Changing a nanobody against a cupin domain

A lone histidine sat among the strands of the binding site, alongside small side chains and several acidic ones. It belonged to our target, a cupin type-2 domain-containing protein from the Terrabacteria group.

The target: MILNSEAIKPFDFDGLSIRDFTATLNTSSSLAHIRVLPHTSHRRAWSKESDKYYYVISGQLQFVLDAVEYTLKAGDVCIVSQGHKFSYANTTETPVDLLLIHTPKFNIDAEIFDE

The starting nanobody, numbered sequentially along its chain: QVQLVESGGGLVQAGGSLRLSCAASGNIRRILWSGWYRQTPGSQRELVATINFAADTTAGNTNYVDSVKGRFTISGDNAKNTVYLQMSSLKPEDTAVYYCNLFILELGGYYFENYWGQGTQVTVSS

Computed backbone of the complex, before any changes:
């Protein structure tokens, strides 16, 4: 199966632009692209079910995992194991592009976000 | 809560120097990024200089608009939660209200937030 990125409409989540390639598919894992604009952040969150793999396609991302800061650049990966708390922000003046994998597949009912 | 105190503005003759300071206090773990902006009446706020403390350089990654390159220097001291704009060789066209913006990590360790100062007037007489 081939998915054309231009055929997958991105949606907004707290200022993040997310293109979810597997949203309508019956796959064992999820794959999405995220664009993070300058000074945009992801709230603290964790998954009850899935490990998350954040691969930096381009740019530089400030990532917090278990209250420890990391600076990720293109080619780096952050693995957020199930139950571990994370947040992130783009502290630069250019967009950051991320690839996000969930395994098992993303389940909205298993996602916990800070309010 | 984070509070910003801007200082160092005022009246100066052309060719003179000023040092602006932007000090943060309260619920702050560290400054990740800062920008100085300026605004004249009837214009939009203009970015002047930036510093990125989350870059992989120890001195930070700085950028300047062309009109201030070589005359202005942005710097910071995260031990004091303070950012500076050193302005030299000042010109009448540098007359504006200068605003500090900080992008910070809060004490809880997960939350990122922008804070703006109230502005400080810089007036350069000919």
């Amino acid at each position: 199966m081939i998915l054309n990125s231009e055929a997958i409409k991105p949606f907004d989540f707290d200022g993040l632009s997310i293109r979810d390639f597997t949203a309508t598919l019956n796959t064992s894992s999820s794959l999405a692209h995220i664009r993070v604009l300058p000074h945009t952040s992801h709230r603290r969150a964790w998954s009850k079910e899935s490990d998350k793999y954040y691969y930096v396609i381009s740019g530089q991302l400030q990532f917090v995992l278990d209250a420890v800061e990391y600076t990720l650049k293109a080619g780096d990966v952050c693995i957020v194991s199930q139950g571990h708390k994370f947040s992130y922000a783009n502290t630069t003046e250019t967009p950051v592009d991320l690839l996000l994998i969930h395994t098992p597949k993303f389940n909205i009912d298993a996602e916990i976000f800070d309010e | 809560q984070v509070q910003l105190v801007e200082s160092g503005g005022g009246l100066v003759q052309a060719g003179g120097s000023l040092r602006l300071s932007c000090a943060a206090s309260g619920n702050i773990r560290r400054i990740l990024w800062s920008g100085w902006y300026r605004q004249t009446p009837g214009s939009q706020r203009e970015l002047v200089a930036t510093i990125n403390f989350a870059a992989d350089t120890t001195a930070g990654n700085t950028n300047y608009v062309d009109s201030v390159k070589g005359r202005f220097t942005i710097s910071g001291d995260n031990a004091k939660n303070t950012v500076y704009l050193q302005m030299s060789s000042l010109k009448p066209e540098d007359t504006a209200v200068y605003y500090c913006n900080l992008f910070i990590l809060e004490l809880g360790g997960y939350y990122f937030e922008n804070y703006w100062g109230q502005g400080t007037q810089v007036t350069v007489s000919s």

Every structure and effect you will meet came from computed predictions, not from measurement.

1. We began in the binder's CDR3 with Phe103Leu, replacing a ring that lay against target His39, Ala89 and Thr91. With leucine, the target was predicted to be held more tightly, and this became the reference, the design on which further changes were made. Leu103 touched only Ala89, while binder Thr50 gained a hydrogen bond to target Glu93. Perhaps the smaller side chain let its neighbours resettle.

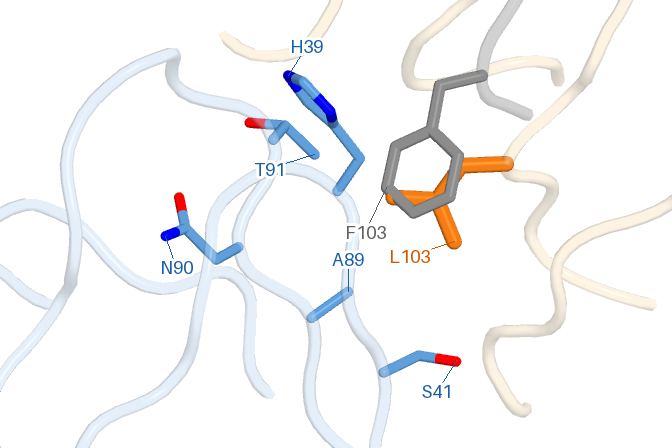
Phe103Leu near target His39, Ala89 and Thr91, with the old side chain gray, the new one orange and target residues blue. Throughout, dashed lines are the polar contacts of just the one model drawn; the discussion ignores those that don't recur across predictions.

2. Next came Phe112Leu, also in CDR3. The phenylalanine covered target Gln62, Phe63, Val64, Ser87, Tyr88 and Ala89. Swapping in leucine gave a far weaker predicted binder. Leucine reached only Val64, Tyr88 and Ala89, and a backbone hydrogen bond to Ser87 disappeared, suggesting that these strands suited a broad, flat ring.

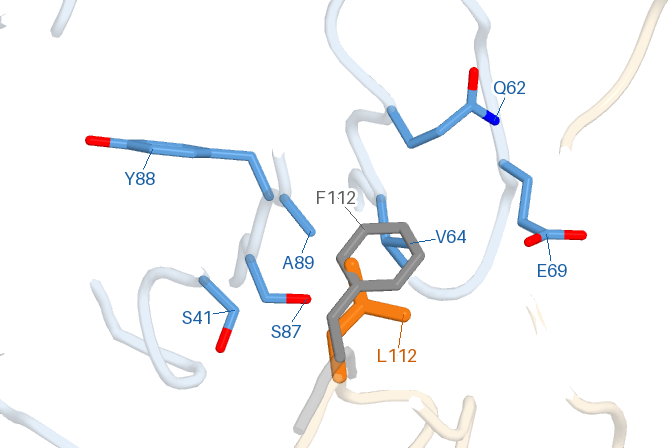
Phe112Leu among target Gln62, Val64, Ser87, Tyr88 and Ala89.

3. Tyr111Asp+Phe112Tyr changed that same ring and its neighbour, which rested on target Arg44. The reference remained much the better binder in the prediction. Tyr112 kept most of the packing, while Asp111 sat near target Asp114. Charge repulsion was a plausible cause, though the added hydroxyl could also have contributed.

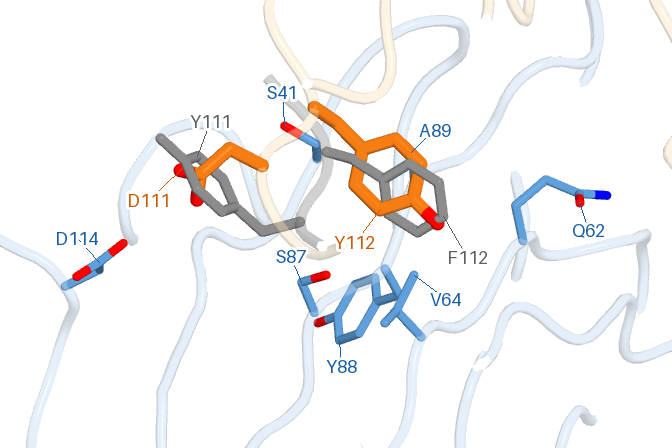
Tyr111Asp+Phe112Tyr with target Ser41, Val64, Tyr88 and Asp114.

4. Tyr111Arg replaced only the tyrosine lying on target Arg44. Modelled engagement of the target intensified, and this became the reference. The arginine found no steady partner, but binder Tyr110 gained contacts with target Val64, Asp66 and the Ala67 backbone. A positive charge may have suited the target's acidic tail.

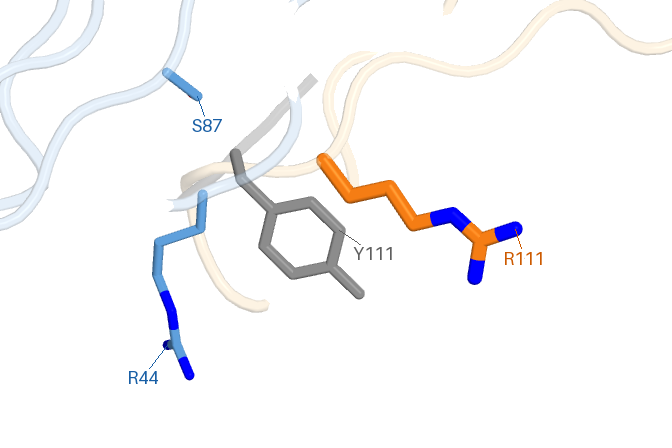
Tyr111Arg beside target Arg44 and Ser87.

5. Leu32Phe+Leu103Phe exchanged two leucines for rings. Both had touched target Thr91, and Leu32, in CDR1, also met target Gln62. Predicted affinity was roughly maintained, so the reference stayed. Phe32 kept the same partners, and Phe103 regained target His39 and Ala89. Extra contact brought no evident benefit, although either change could have masked the other.

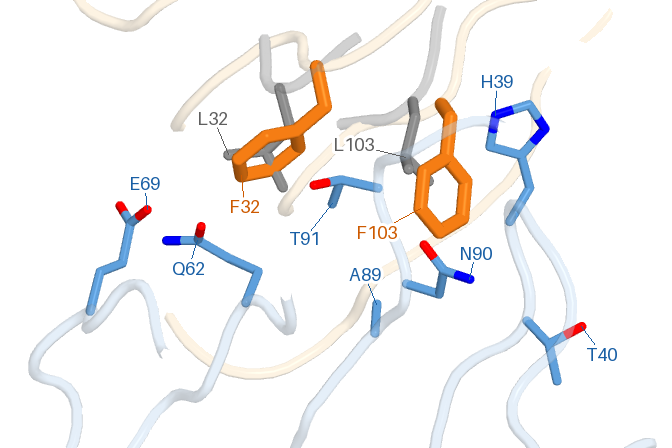
Leu32Phe+Leu103Phe with target His39, Gln62, Ala89 and Thr91.

6. In CDR2, Asn52Asp altered an amide that leaned on target Thr91 and hydrogen-bonded to its backbone. With aspartate, the target was expected to be held more weakly. Asp52 still bonded to Thr91, but no longer to its backbone, possibly because aspartate lacks the amide's hydrogen-bond donor.

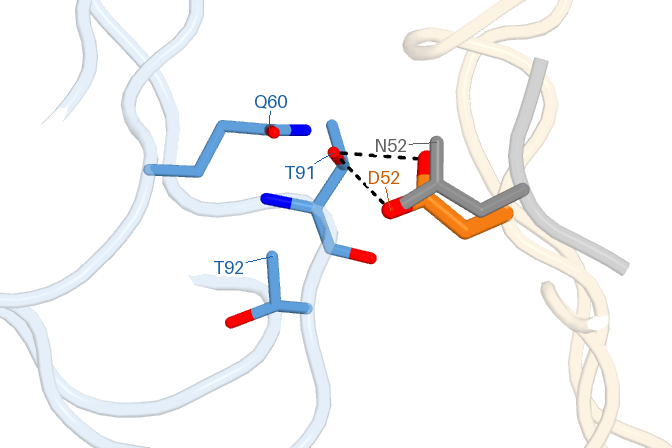
Asn52Asp near target Gln60, Thr91 and Thr92.

7. Arg29Ala shortened a CDR1 side chain that hydrogen-bonded to the backbone of target Ala67. The nanobody ended up a weaker predicted binder. Alanine made no lasting contact, and binder Tyr110 lost its packing against target Arg44, Val64 and Asp66. The long arginine may have steadied this edge of the interface.

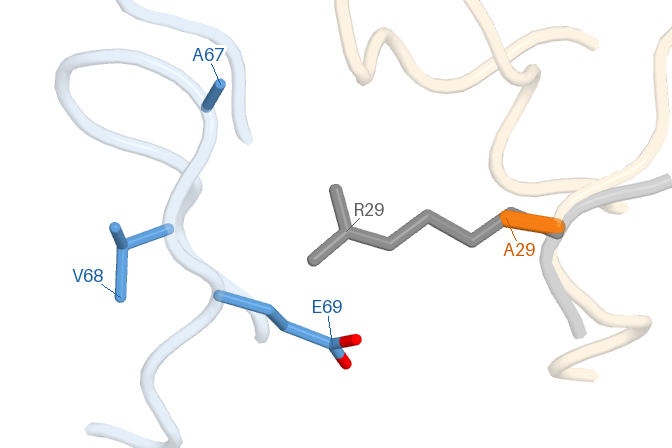
Arg29Ala beside target Ala67, Val68 and Glu69.

8. Leu32Ala+Ala55Val spanned CDR1 and CDR2. Leu32 lay against target Gln62 and Thr91, while Ala55 grazed target Gln62 and Thr71. The reference was outperformed in predicted binding, and the pair was carried forward. Neither new residue did more than brush the target, but binder Thr50, Leu103 and Phe112 gained contacts with target Glu93, His39 and Ser41, respectively. The nanobody may have seated itself better, though neither change could be credited alone.

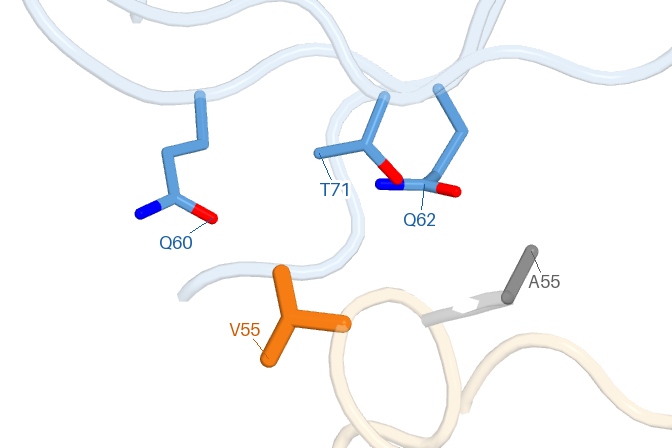
Ala55Val near target Gln60, Gln62 and Thr71, with the old binder laid onto the new pose.

9. Asn52Asp+Gly108Thr changed the asparagine bonded to target Thr91, along with a CDR3 glycine that had no regular partner. Computed engagement persisted about unchanged, and the pair was not kept. Asp52 again lacked the bond to the Thr91 backbone, and Thr108 stayed free. A new backbone hydrogen bond from binder Gly109 to target Arg44 may have compensated.

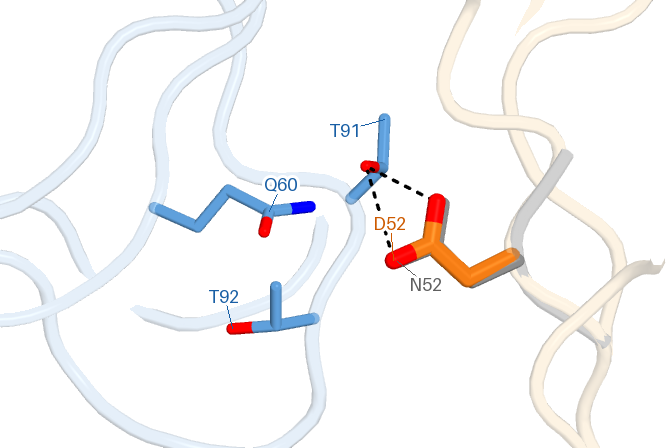
Asn52Asp with target Gln60, Thr91 and Thr92.

10. Trp33Tyr took us back to CDR1, where tryptophan rested on target His39 and Thr91 and hydrogen-bonded to Glu93. The variant's predicted affinity decreased. Tyrosine preserved the packing but bonded to His39 instead of Glu93, and binder Asn52, Leu103 and Phe112 each lost a contact. The larger indole probably placed its donor better for the glutamate.

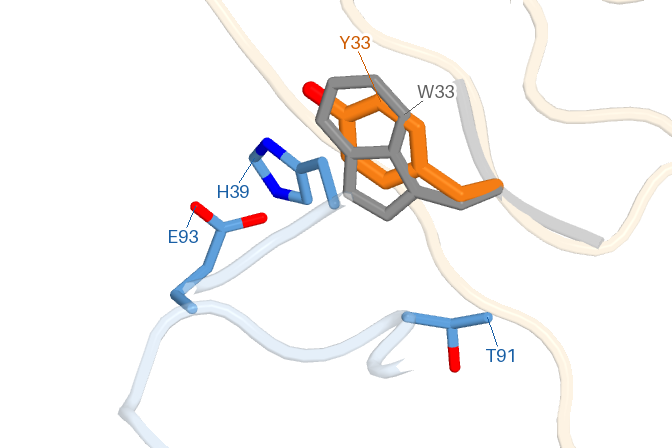
Trp33Tyr among target His39, Thr91 and Glu93.

11. Val55Ala+Phe112Val trimmed a valine that skimmed target Gln62 and Thr71, and the ring lying across target Ser41, Val64 and Ser87 through Ala89. The target was predicted to be held far more weakly. The nanobody could not be placed reliably, so its new contacts were unknown. Round 2 pointed to the missing ring, without clearing Val55Ala.

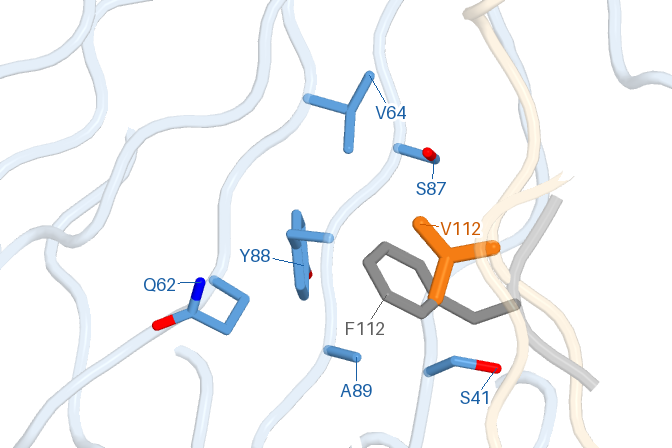
Phe112Val with target Ser41, Val64, Ser87, Tyr88 and Ala89.

12. Asn52Asp returned alone, on a reference whose asparagine bonded to both the backbone and side chain of target Thr91. This swap left a far weaker predicted binder, with no trustworthy arrangement to inspect. Losing the donor may have mattered again, but the contacts did not explain why the cost varied so much between rounds.

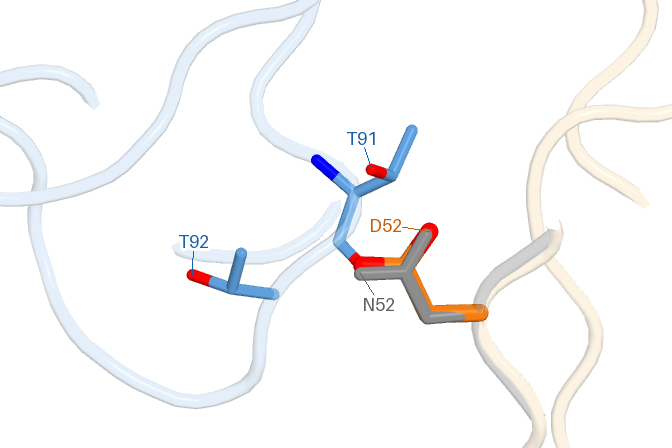
Asn52Asp near target Thr91 and Thr92, with the variant laid onto the earlier design's pose.

13. Thr50Arg put a positive charge in CDR2, where threonine touched and hydrogen-bonded to target Glu93. The reference was by far the better binder, as modelled. Arginine did form a salt bridge with Glu93, but binder Arg29 lost its own with target Glu69, and binder Trp33 came off target Thr91. The extra bulk probably disturbed the wider fit.

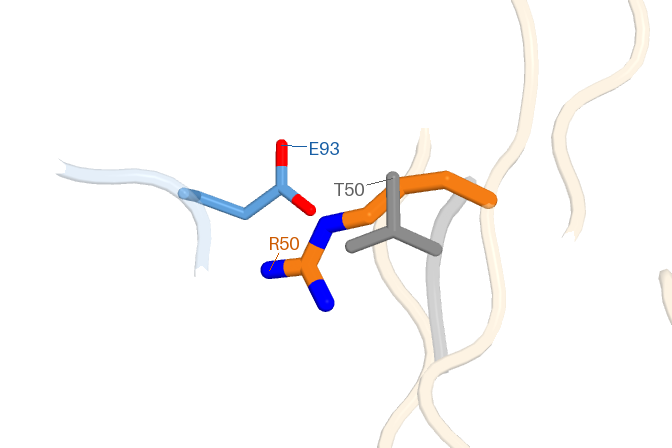
Thr50Arg beside target Glu93.

14. Ile104Val shortened a CDR3 residue with no consistent target contact. Predicted engagement stayed much the same, and isoleucine was retained. Valine had no steady partner either, which likely explained the indifference.

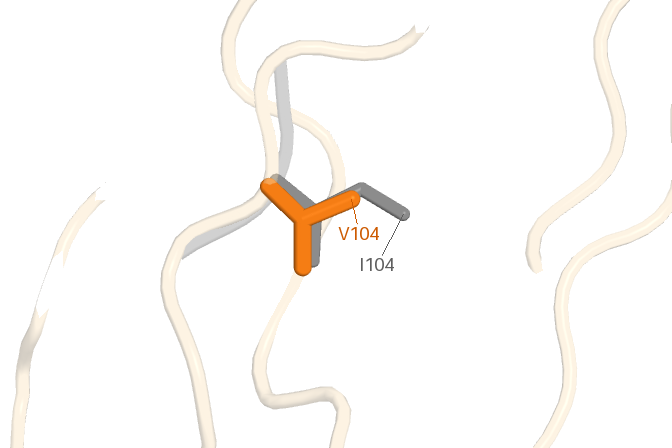
Ile104Val, with no target residue close enough to be drawn.

15. Arg111Tyr restored the original residue where arginine now hydrogen-bonded to the backbone of target Glu115. Computed affinity decreased. Tyrosine settled against target Arg44 instead, while binder Arg29, Arg30 and Leu105 lost contacts with target Glu69. Together with rounds 3 and 4, this suggested a preference for positive charge here.

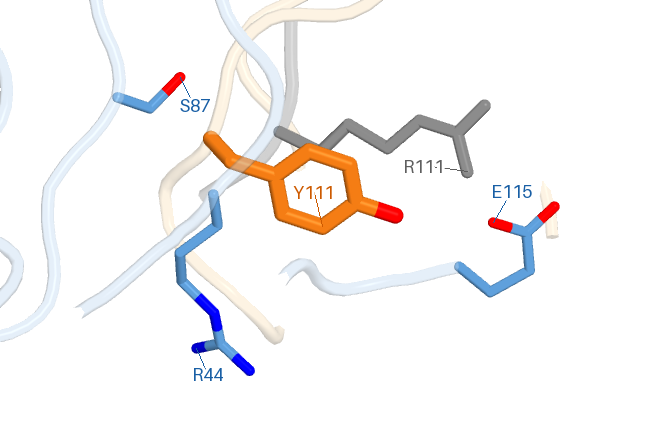
Arg111Tyr with target Arg44, Ser87 and Glu115.

The best design, then, came from round 8. It carried Leu32Ala+Ala55Val+Phe103Leu+Tyr111Arg and was predicted to bind far better than the start, through a confidently modelled interface.

Its sequence: QVQLVESGGGLVQAGGSLRLSCAASGNIRRIAWSGWYRQTPGSQRELVATINFAVDTTAGNTNYVDSVKGRFTISGDNAKNTVYLQMSSLKPEDTAVYYCNLLILELGGYRFENYWGQGTQVTVSS

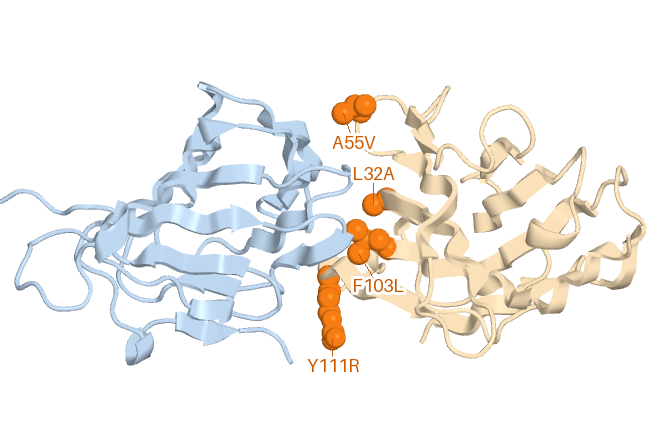
The whole final complex, with the target pale blue, the binder pale orange and side chains that differ from the start as orange spheres.

So what did this target want? The predictions favored two aromatic anchors on the binder: Phe112 across the strands bearing target Val64 and Tyr88, and Trp33 against target His39, Thr91 and Glu93. Nearby, they favored compact hydrogen-bond donors, binder Thr50 for target Glu93 and binder Asn52 for target Thr91. Binder arginines suited the acidic edges, with 29 and 30 facing target Glu69 and 111 facing the tail. Binder Leu105 and Tyr110 added packing on target Val64, although, like Arg30, they were never varied.

The predictions also leaned toward leucine at binder position 103, and alanine at 32 paired with valine at 55. They argued against shrinking either anchor, removing Arg29, placing acids at 52 or 111, or crowding position 50 with arginine, even when it made a salt bridge.